# Substitutions in a minibinder against a Trichoderma DUF1330 domain-containing protein

Target sequence: MSAMSPFSELGVAEKAIRAILKTAAKDKPVYMLNLVRYREQAEYRLDDLPEIQALPPCSGWQAFHERYAPAFLKASEGTENEVLFYGKHMGILIGEAEDEWDDMILVKYRSADDFYEFITSEKYSLHAMPHRLAALQDKKWIVYEQNDV

Starting binder: DYEERIAALDPDDRAFFRLLYAASLRYFLGRLAGAKGESSMRPSDLTREDFREFWQRFLEEFFDN

Predicted starting complex, target first:
């Protein structure tokens, strides 16, 4: 069954995003930590837009690096979104096997409101998000604000 | 009864209700367009049955999540 919203589709509980929007300081940036694990083969939905349905089969890695990342950057034109870090896993120094993720992406948004508007925008949710959904076997998505130094 | 629950929303919850409604409708239209092999759809393109399905599911998600 299809989710009703982009956040629900991404696996975000409605209560979680509502709480962040309610409690976040209006003028403070938010930082989104993404930990991702790729599918071997990308799995696209049957009801994505025609131009996405027309794309050839690819790996999860290709869907993320070659399709999602460019679409994310295109959707981010004119915004203050910043990809602060995009890094490949090298190993675990302290932790368990379950802590292993393929890539880590840290994205800064000007505010929680800007984050919400971006994720729910058509340019992201219909044109970029399908590639992320197709690419990922598993993920973590965790919100931070900067500590005072 | 969702009608009474909507009427009873406090200002913060009403603001979020409107925000989520707009986002959900845009997303529903985009997904429906994809299912029909079209590049886009407007709210006026929805059949009565499609809108009834959207509205019921939206309310269930908002109130019964």
């Amino acid at each position: 069954m299809s989710a009703m919203s982009p956040f629900s589709e991404l696996g975000v509980a409605e209560k979680a995003i509502r709480a962040i929007l309610k409690t976040a300081a209006k003028d403070k940036p938010v930082y989104m930590l993404n930990l991702v694990r790729y599918r071997e083969q990308a799995e696209y939905r049957l009801d994505d837009l025609p131009e996405i349905q027309a794309l050839p089969p690819c790996s999860g890695w290709q869907a993320f690096h070659e399709r999602y990342a460019p679409a994310f950057l295109k959707a981010s034109e004119g915004t203050e979104n910043e990809v602060l870090f995009y890094g490949k896993h090298m190993g675990i120094l302290i932790g368990e096997a379950e802590d292993e993720w393929d890539d880590m992406i840290l994205v800064k948004y000007r505010s929680a409101d800007d984050f919400y508007e971006f994720i729910t925008s058509e340019k992201y949710s219909l044109h970029a998000m399908p590639h992320r959904l197709a690419a990922l076997q598993d993920k973590k998505w965790i919100v931070y604000e900067q500590n005072d130094v | 009864d969702y009608e009474e629950r909507i009427a009873a929303l406090d200002p913060d919850d009403r603001a979020f209700f409107r925000l989520l409604y707009a986002a959900s409708l845009r997303y529903f239209l985009g997904r429906l367009a994809g299912a029909k092999g079209e590049s886009s759809m407007r709210p006026s393109d929805l059949t009565r049955e499609d809108f009834r399905e959207f509205w019921q599911r939206f309310l269930e998600e908002f109130f019964d999540n």

All structures and the effects of every sequence change are inferred from computer predictions, not measured.

## Lysine in place of Leu20, alanine in place of Gly34, leucine in place of Glu61

In the starting binder, Leu20 rests against target Glu14, and the Gly34 backbone hydrogen-bonds to target Gln53. Binder Glu61 touches target Met4 and hydrogen-bonds to target Ser8, close to the like charge of Glu14.

The sequence containing these substitutions is predicted to bind with about unchanged tightness, so the start remains the running best. In a shifted pose, Lys20 forms a salt bridge with target Glu14 and a hydrogen bond to target Ser5. Ala34 meets target Leu49, and Leu61 lies against target Met4 and Glu14. These gains may simply offset the lost hydrogen bonds.

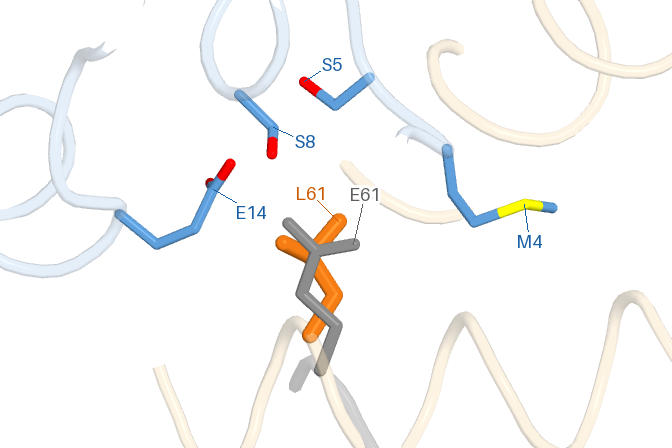
Leucine (orange) in place of binder Glu61 (gray), with target Met4, Ser5, Ser8 and Glu14 (blue). Only one of the repeated predictions is pictured each time, with dashes for its possible hydrogen bonds; the text follows the consensus of the predictions, so the two can differ.

## Phenylalanine in place of Ala23, alanine in place of Arg57

Binder Ala23 sits against target Thr120, and binder Arg57 against target Met1 and Met4. The pair renders the modelled binder less sticky and is dropped. No reliable placement emerges, so contacts cannot explain the loss, though a phenyl ring may suit the surface around Thr120 poorly.

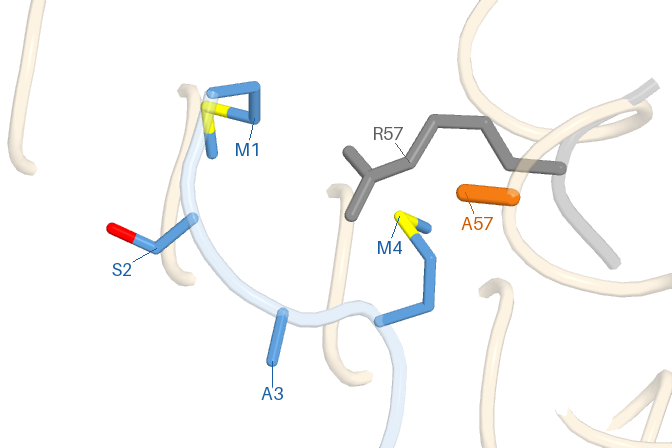
Alanine in place of binder Arg57, with target Met1 through Met4.

## Tyrosine in place of Arg31, proline in place of Arg57, glutamine in place of Phe62

Binder Arg31 forms a salt bridge with target Asp47 while lying against target Arg45. The binder's Arg57 covers target Met1 and Met4, and its Phe62 grazes target Glu14 and Arg18.

This mutant is predicted to bind far less strongly than the running best, and its position is uncertain. Losing the salt bridge and putting proline, which lacks a backbone amide hydrogen, into the third helix are both plausible causes.

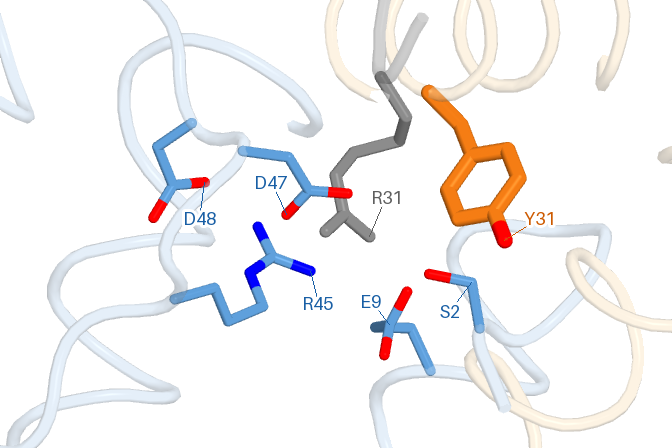
Tyrosine in place of binder Arg31, overlaid on the earlier pose, with target Glu9, Arg45 and Asp47.

## Asparagine in place of Arg31 and Gly34, tryptophan in place of Ser39

Binder Arg31 pairs with target Asp47, Gly34 bonds to target Gln53, and the loop residue Ser39 brushes target Leu49 and Pro50. Think of this set as a large downgrade to predicted binding. There is no dependable pose to inspect, but asparagine is short and neutral and cannot reproduce arginine's salt bridge.

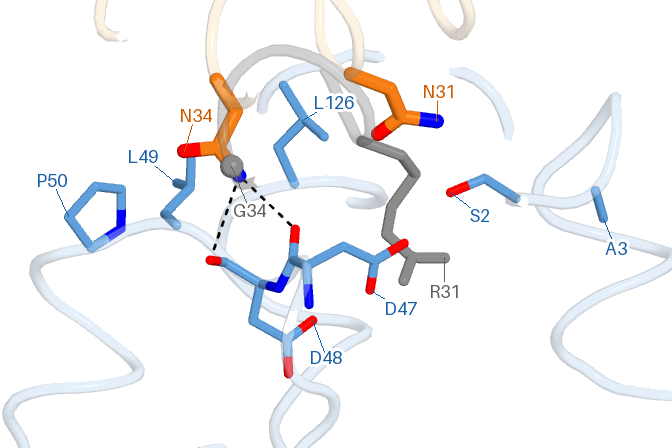
Asparagine in place of binder Arg31 and Gly34, with target Asp47, Asp48 and Leu49.

## Valine in place of Ser24, alanine in place of Gly30, isoleucine in place of Ser39

Binder Ser24 hydrogen-bonds to the backbone of target Met4. Binder Gly30 skims target Leu49 and Leu126, and binder Ser39 skims target Leu49 and Pro50.

The sequence containing all three is expected to bind far more loosely, with no settled placement. Valine cannot make serine's side-chain hydrogen bond, and the added bulk may crowd the interface.

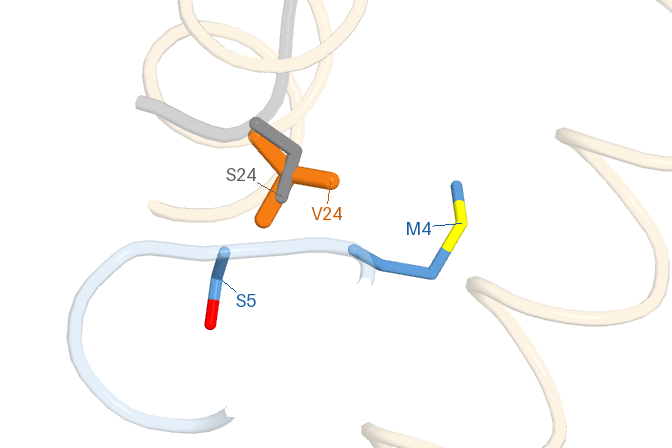
Valine in place of binder Ser24, with target Met4 and Ser5.

## Arginine in place of Gly34, glutamate in place of Arg57

Binder Gly34 bonds through its backbone to target Gln53, while binder Arg57 leans on target Met1 and Met4. These substitutions render the binder far less sticky in the prediction, and its pose is unresolved. A long side chain may not fit where glycine approaches the target, but the charge reversal could also contribute.

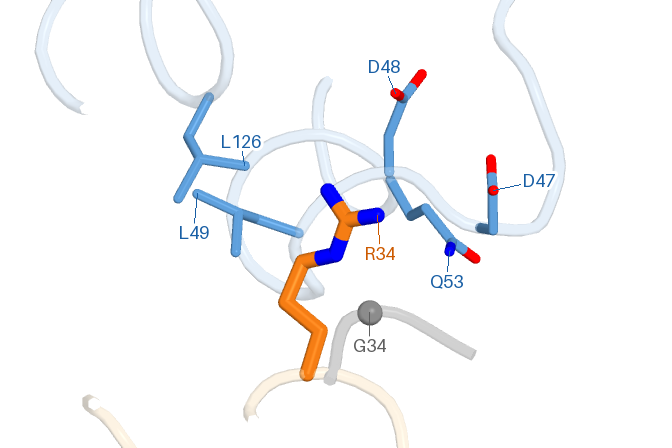
Arginine in place of binder Gly34, with target Asp47, Leu49 and Gln53.

## Tyrosine in place of Phe16, serine in place of Gly34, arginine in place of Glu61

In the binder, Phe16 lies against target Arg18 and Leu21, Gly34 bonds to target Gln53, and Glu61 contacts target Met4 and Ser8. The mutant is computed to bind less strongly than the running best, still the starting design.

The pose shifts, with Tyr16 hydrogen-bonding to target Glu14 and Ser34 to the backbone of target Asp47 and Leu49. Arg61 touches target Met4 and Glu14. The new bonds apparently fail to make up for the shift and the lost bonds to Gln53 and Ser8.

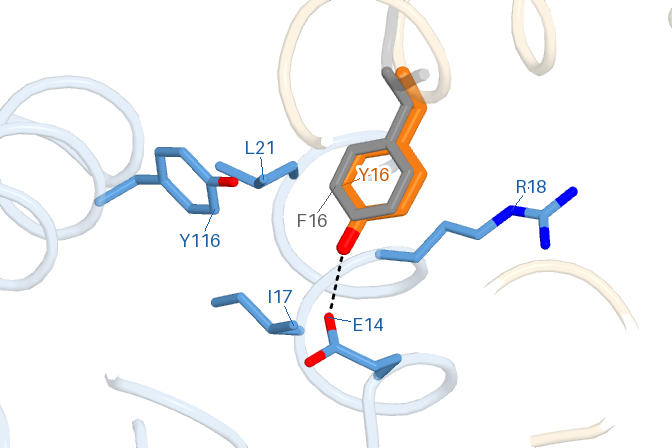
Tyrosine in place of binder Phe16, with target Glu14, Arg18 and Leu21.

## Arginine in place of Leu19, histidine in place of Ala23, arginine in place of Glu38

Binder Leu19 and Ala23 rest on target Tyr116 and Thr120 respectively, while binder Glu38 only grazes target Leu49 and Pro50. Think of this trio as an upgrade to predicted binding; it becomes the running best.

Arg19 keeps the Tyr116 contact and adds salt bridges to target Asp113 and Glu117. His23 lies against Tyr116 and hydrogen-bonds to Glu117 and Thr120, while Arg38 stays peripheral. Elsewhere, binder Asp13 pairs with target Lys22, Phe16 reaches target Tyr116, and Phe28 meets target Met4. Matching an acidic patch with positive charge and hydrogen bonds probably helps, although no substitution is tested alone.

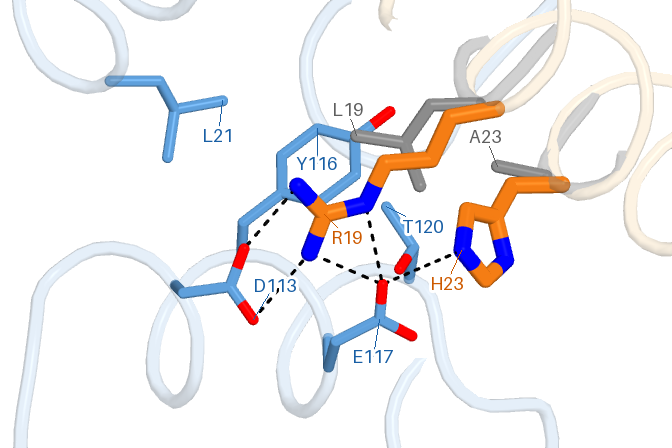
Arginine in place of binder Leu19 and histidine in place of Ala23, with target Asp113, Tyr116, Glu117 and Thr120.

## Tyrosine in place of Phe51, glycine in place of Arg57

Binder Phe51 has no lasting target contact. Binder Arg57 now hydrogen-bonds to the backbone of target Met1 and Ser2 and touches target Met4.

The sequence containing this pair is predicted to bind more tightly and is carried forward. Tyr51 remains off the interface, Gly57 scarcely reaches Met4, and binder Phe54 loses its packing there. The contacts do not explain the gain, but they suggest that Arg57 is dispensable.

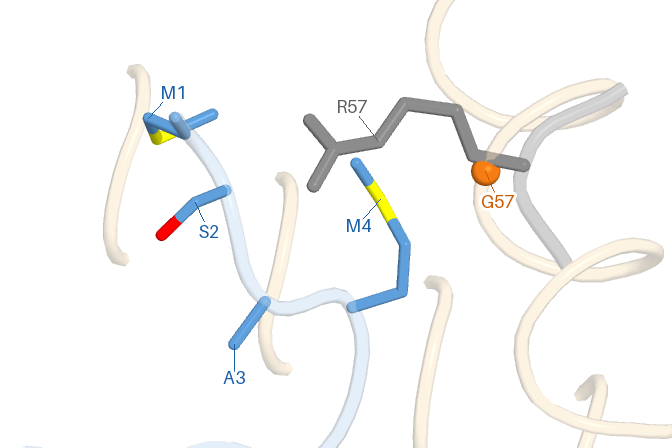
Glycine in place of binder Arg57, with target Met1 through Met4.

## Glutamate in place of Ala15, aspartate in place of Ala22

Neither binder alanine makes steady contact with the target. The substitutions leave the modelled binder about as sticky as before and are not kept. Neither acid finds a partner, which probably explains the tolerance.

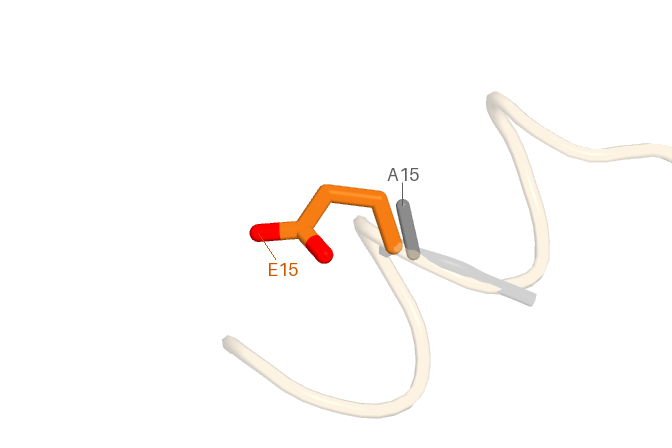
Glutamate in place of binder Ala15, with no target residue near enough to draw.

## Aspartate in place of Tyr27, phenylalanine in place of Gly34, proline in place of Phe58

Binder Tyr27 nestles among target Ser5, Pro6, Glu9, Ser125, Leu126 and Met129, hydrogen-bonding to target Glu9 and Arg45. The binder's Gly34 bonds to target Gln53, and its Phe58 brushes target Met4.

This mutant is predicted to bind far less strongly than the running best and has no reliable pose. Aspartate would vacate the ring's pocket and bring negative charge near Glu9, though bulk at position 34 or a helical proline could also be responsible.

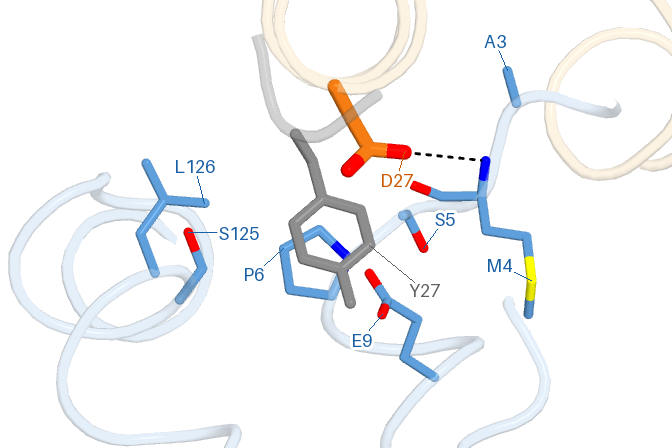
Aspartate in place of binder Tyr27, with target Pro6, Glu9, Ser125 and Leu126.

## Methionine in place of Arg38, lysine in place of Glu61

Binder Arg38 skims target Leu49 and Pro50. Binder Glu61 hydrogen-bonds to target Ser8 and the backbone of target Met4 and Ser5, despite nearby target Glu14.

Think of this pair as a downgrade to predicted binding. Lys61 merely touches Ser8, although binder Asp13 gains a salt bridge to target Arg18. Glutamate's hydrogen bonds seem to be worth more than relief from repulsion by Glu14.

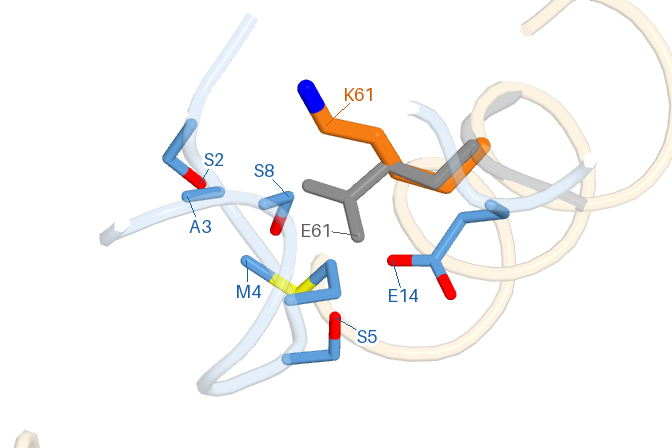
Lysine in place of binder Glu61, with target Met4, Ser5, Ser8 and Glu14.

## Tryptophan in place of Arg31, lysine in place of Ala35

Binder Arg31 now forms salt bridges with target Glu9 and Asp47, and binder Ala35 just reaches Asp47. The sequence containing both substitutions is expected to bind far more loosely. Its placement is uncertain, but a lysine one helical turn away apparently cannot stand in for the arginine.

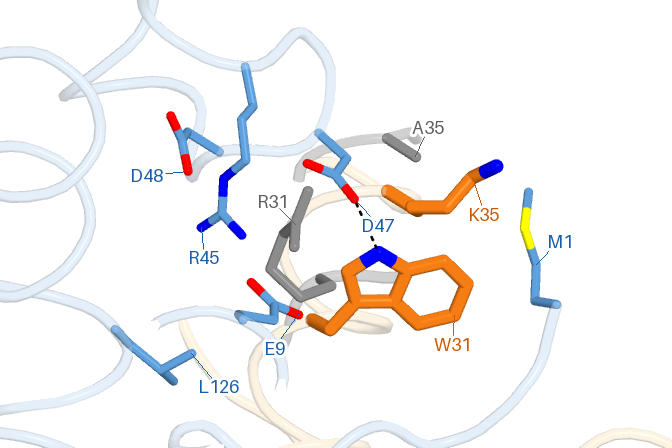
Tryptophan in place of binder Arg31 and lysine in place of Ala35, with target Glu9, Arg45 and Asp47.

## Glutamate in place of Asp13, leucine in place of Arg31

Binder Asp13 pairs with target Lys22, and binder Arg31 with target Glu9 and Asp47. The substitutions render the modelled binder far less sticky, with no trustworthy pose. Since glutamate preserves the charge at position 13, a hydrophobic leucine among the target's acids is the likelier cause.

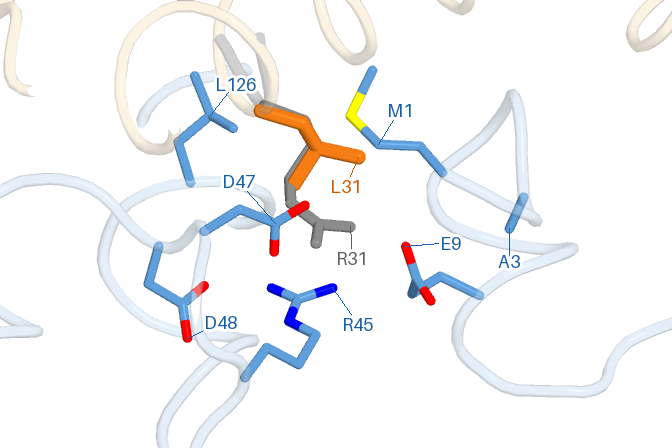
Leucine in place of binder Arg31, overlaid on the earlier pose, with target Glu9, Arg45 and Asp47.

## Tryptophan in place of Arg31, methionine in place of Phe54, asparagine in place of Glu61

In the binder, Arg31 bridges target Glu9 and Asp47, Phe54 grazes target Met4, and Glu61 bonds to target Met4, Ser5 and Ser8. The mutant is computed to bind far less strongly than the running best. It cannot be placed with confidence, perhaps because two polar anchors are disturbed together.

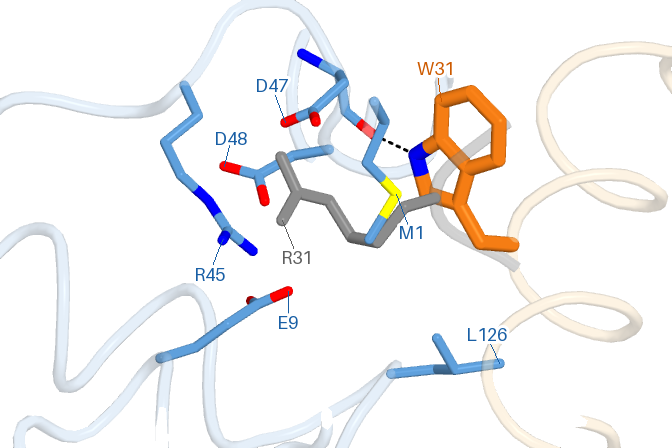
Tryptophan in place of binder Arg31, with target Glu9, Arg45 and Asp47.

## Alanine in place of Leu20, glutamate in place of Arg48

Binder Leu20 rests against target Glu14, while binder Arg48 has no steady partner on the target. Think of this pair as an upgrade to predicted binding; it becomes the running best.

Ala20 only brushes target Glu14 and Tyr116, Glu48 stays off the interface, and binder Glu61 gains a hydrogen bond to target Ser5. Trimming a hydrophobic side chain beside an acid may let the helices settle better, though a contribution from Glu48 cannot be excluded.

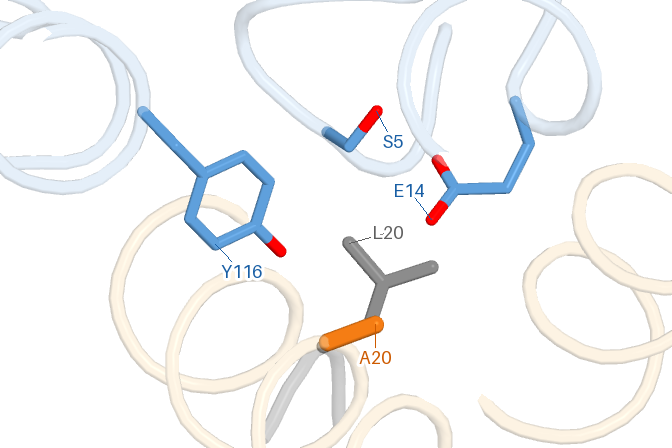
Alanine in place of binder Leu20, with target Ser5, Glu14 and Tyr116.

## Arginine in place of Ala20, proline in place of Ala35

Binder Ala20 lightly touches target Glu14 and Tyr116, as binder Ala35 does target Asp47. The sequence containing these substitutions is predicted to bind far more loosely. It adopts a different pose in which neither new residue holds the target. Since the similarly long, positive lysine is tolerated at position 20 in the first mutant, distortion of the second helix by proline is a plausible cause.

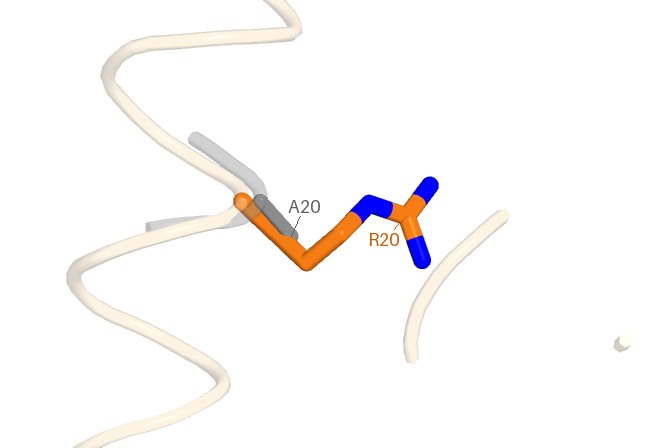
Arginine in place of binder Ala20, with the earlier binder overlaid on the mutant's pose and no target residue in drawing range.

## Lysine in place of Arg19, aspartate in place of Arg31, leucine in place of Phe63

Binder Arg19 pairs with target Asp113 and Glu117, and binder Arg31 now with target Glu9, Asp47 and Asp48. Binder Phe63 grazes target Lys15.

These substitutions render the binder far less sticky in the prediction and leave its pose undetermined. Repulsion between Asp31 and the target's acids is the likeliest reason, as the other changes are more conservative.

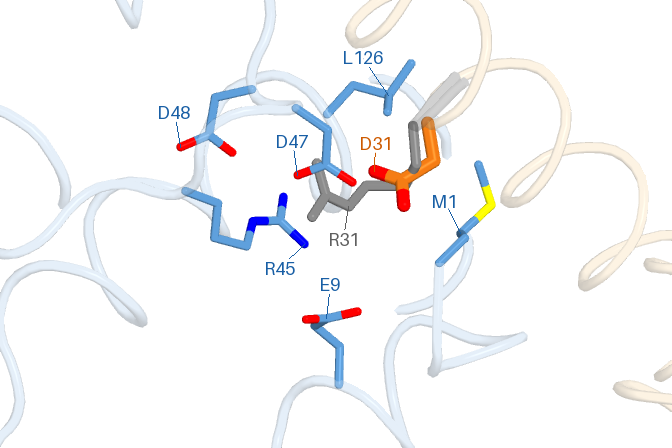
Aspartate in place of binder Arg31, with target Glu9, Asp47 and Asp48.

## The final design

The best design overall: DYEERIAALDPDDRAFFRRAYAHSLRYFLGRLAGAKGRSSMRPSDLTEEDYREFWQGFLEEFFDN

It carries arginine in place of Leu19 and Glu38, alanine in place of Leu20, histidine in place of Ala23, glutamate in place of Arg48, tyrosine in place of Phe51 and glycine in place of Arg57. It is predicted to bind far better than the start, with a confidently modelled interface.

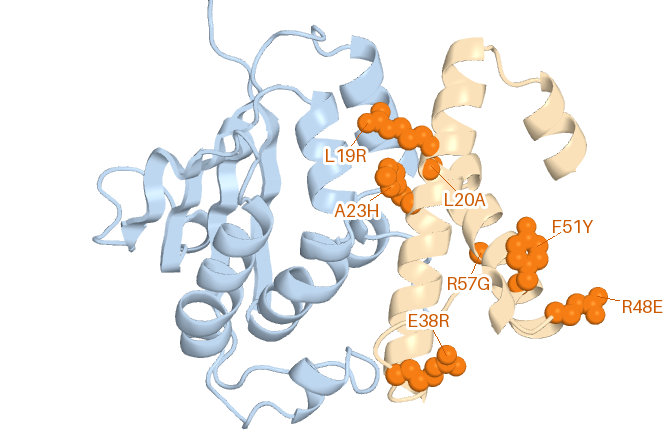
The final complex, with the target pale blue, the binder pale orange and side chains that differ from the start as orange spheres.

## What this target wants from a binder

The predictions favor an interface carried mainly by the binder's second helix. At position 31 they favor arginine, reaching target Glu9, Asp47 and Asp48. Every mutant replacing it fares far worse, though each also carries other substitutions. Binder Tyr27 supplies a ring to sit among target Pro6, Leu126 and Met129, plus a hydroxyl for hydrogen bonding.

Facing target Asp113, Glu117 and Thr120, the predictions favor a long positive side chain at binder position 19 and a hydrogen-bonding ring at 23, with a small residue at 20. Binder Asp13 complements target Lys22, while aromatic Phe16 covers target Arg18, Leu21 and Tyr116, and Phe28 covers target Met4. On the binder's third helix, Glu61 supplies hydrogen bonds to target Met4, Ser5 and Ser8, and Phe62 rests on target Arg18.

On the evidence of combined substitutions, the predictions disfavor proline within the helices, bulky replacements for binder Gly34 and positive charge at binder position 61.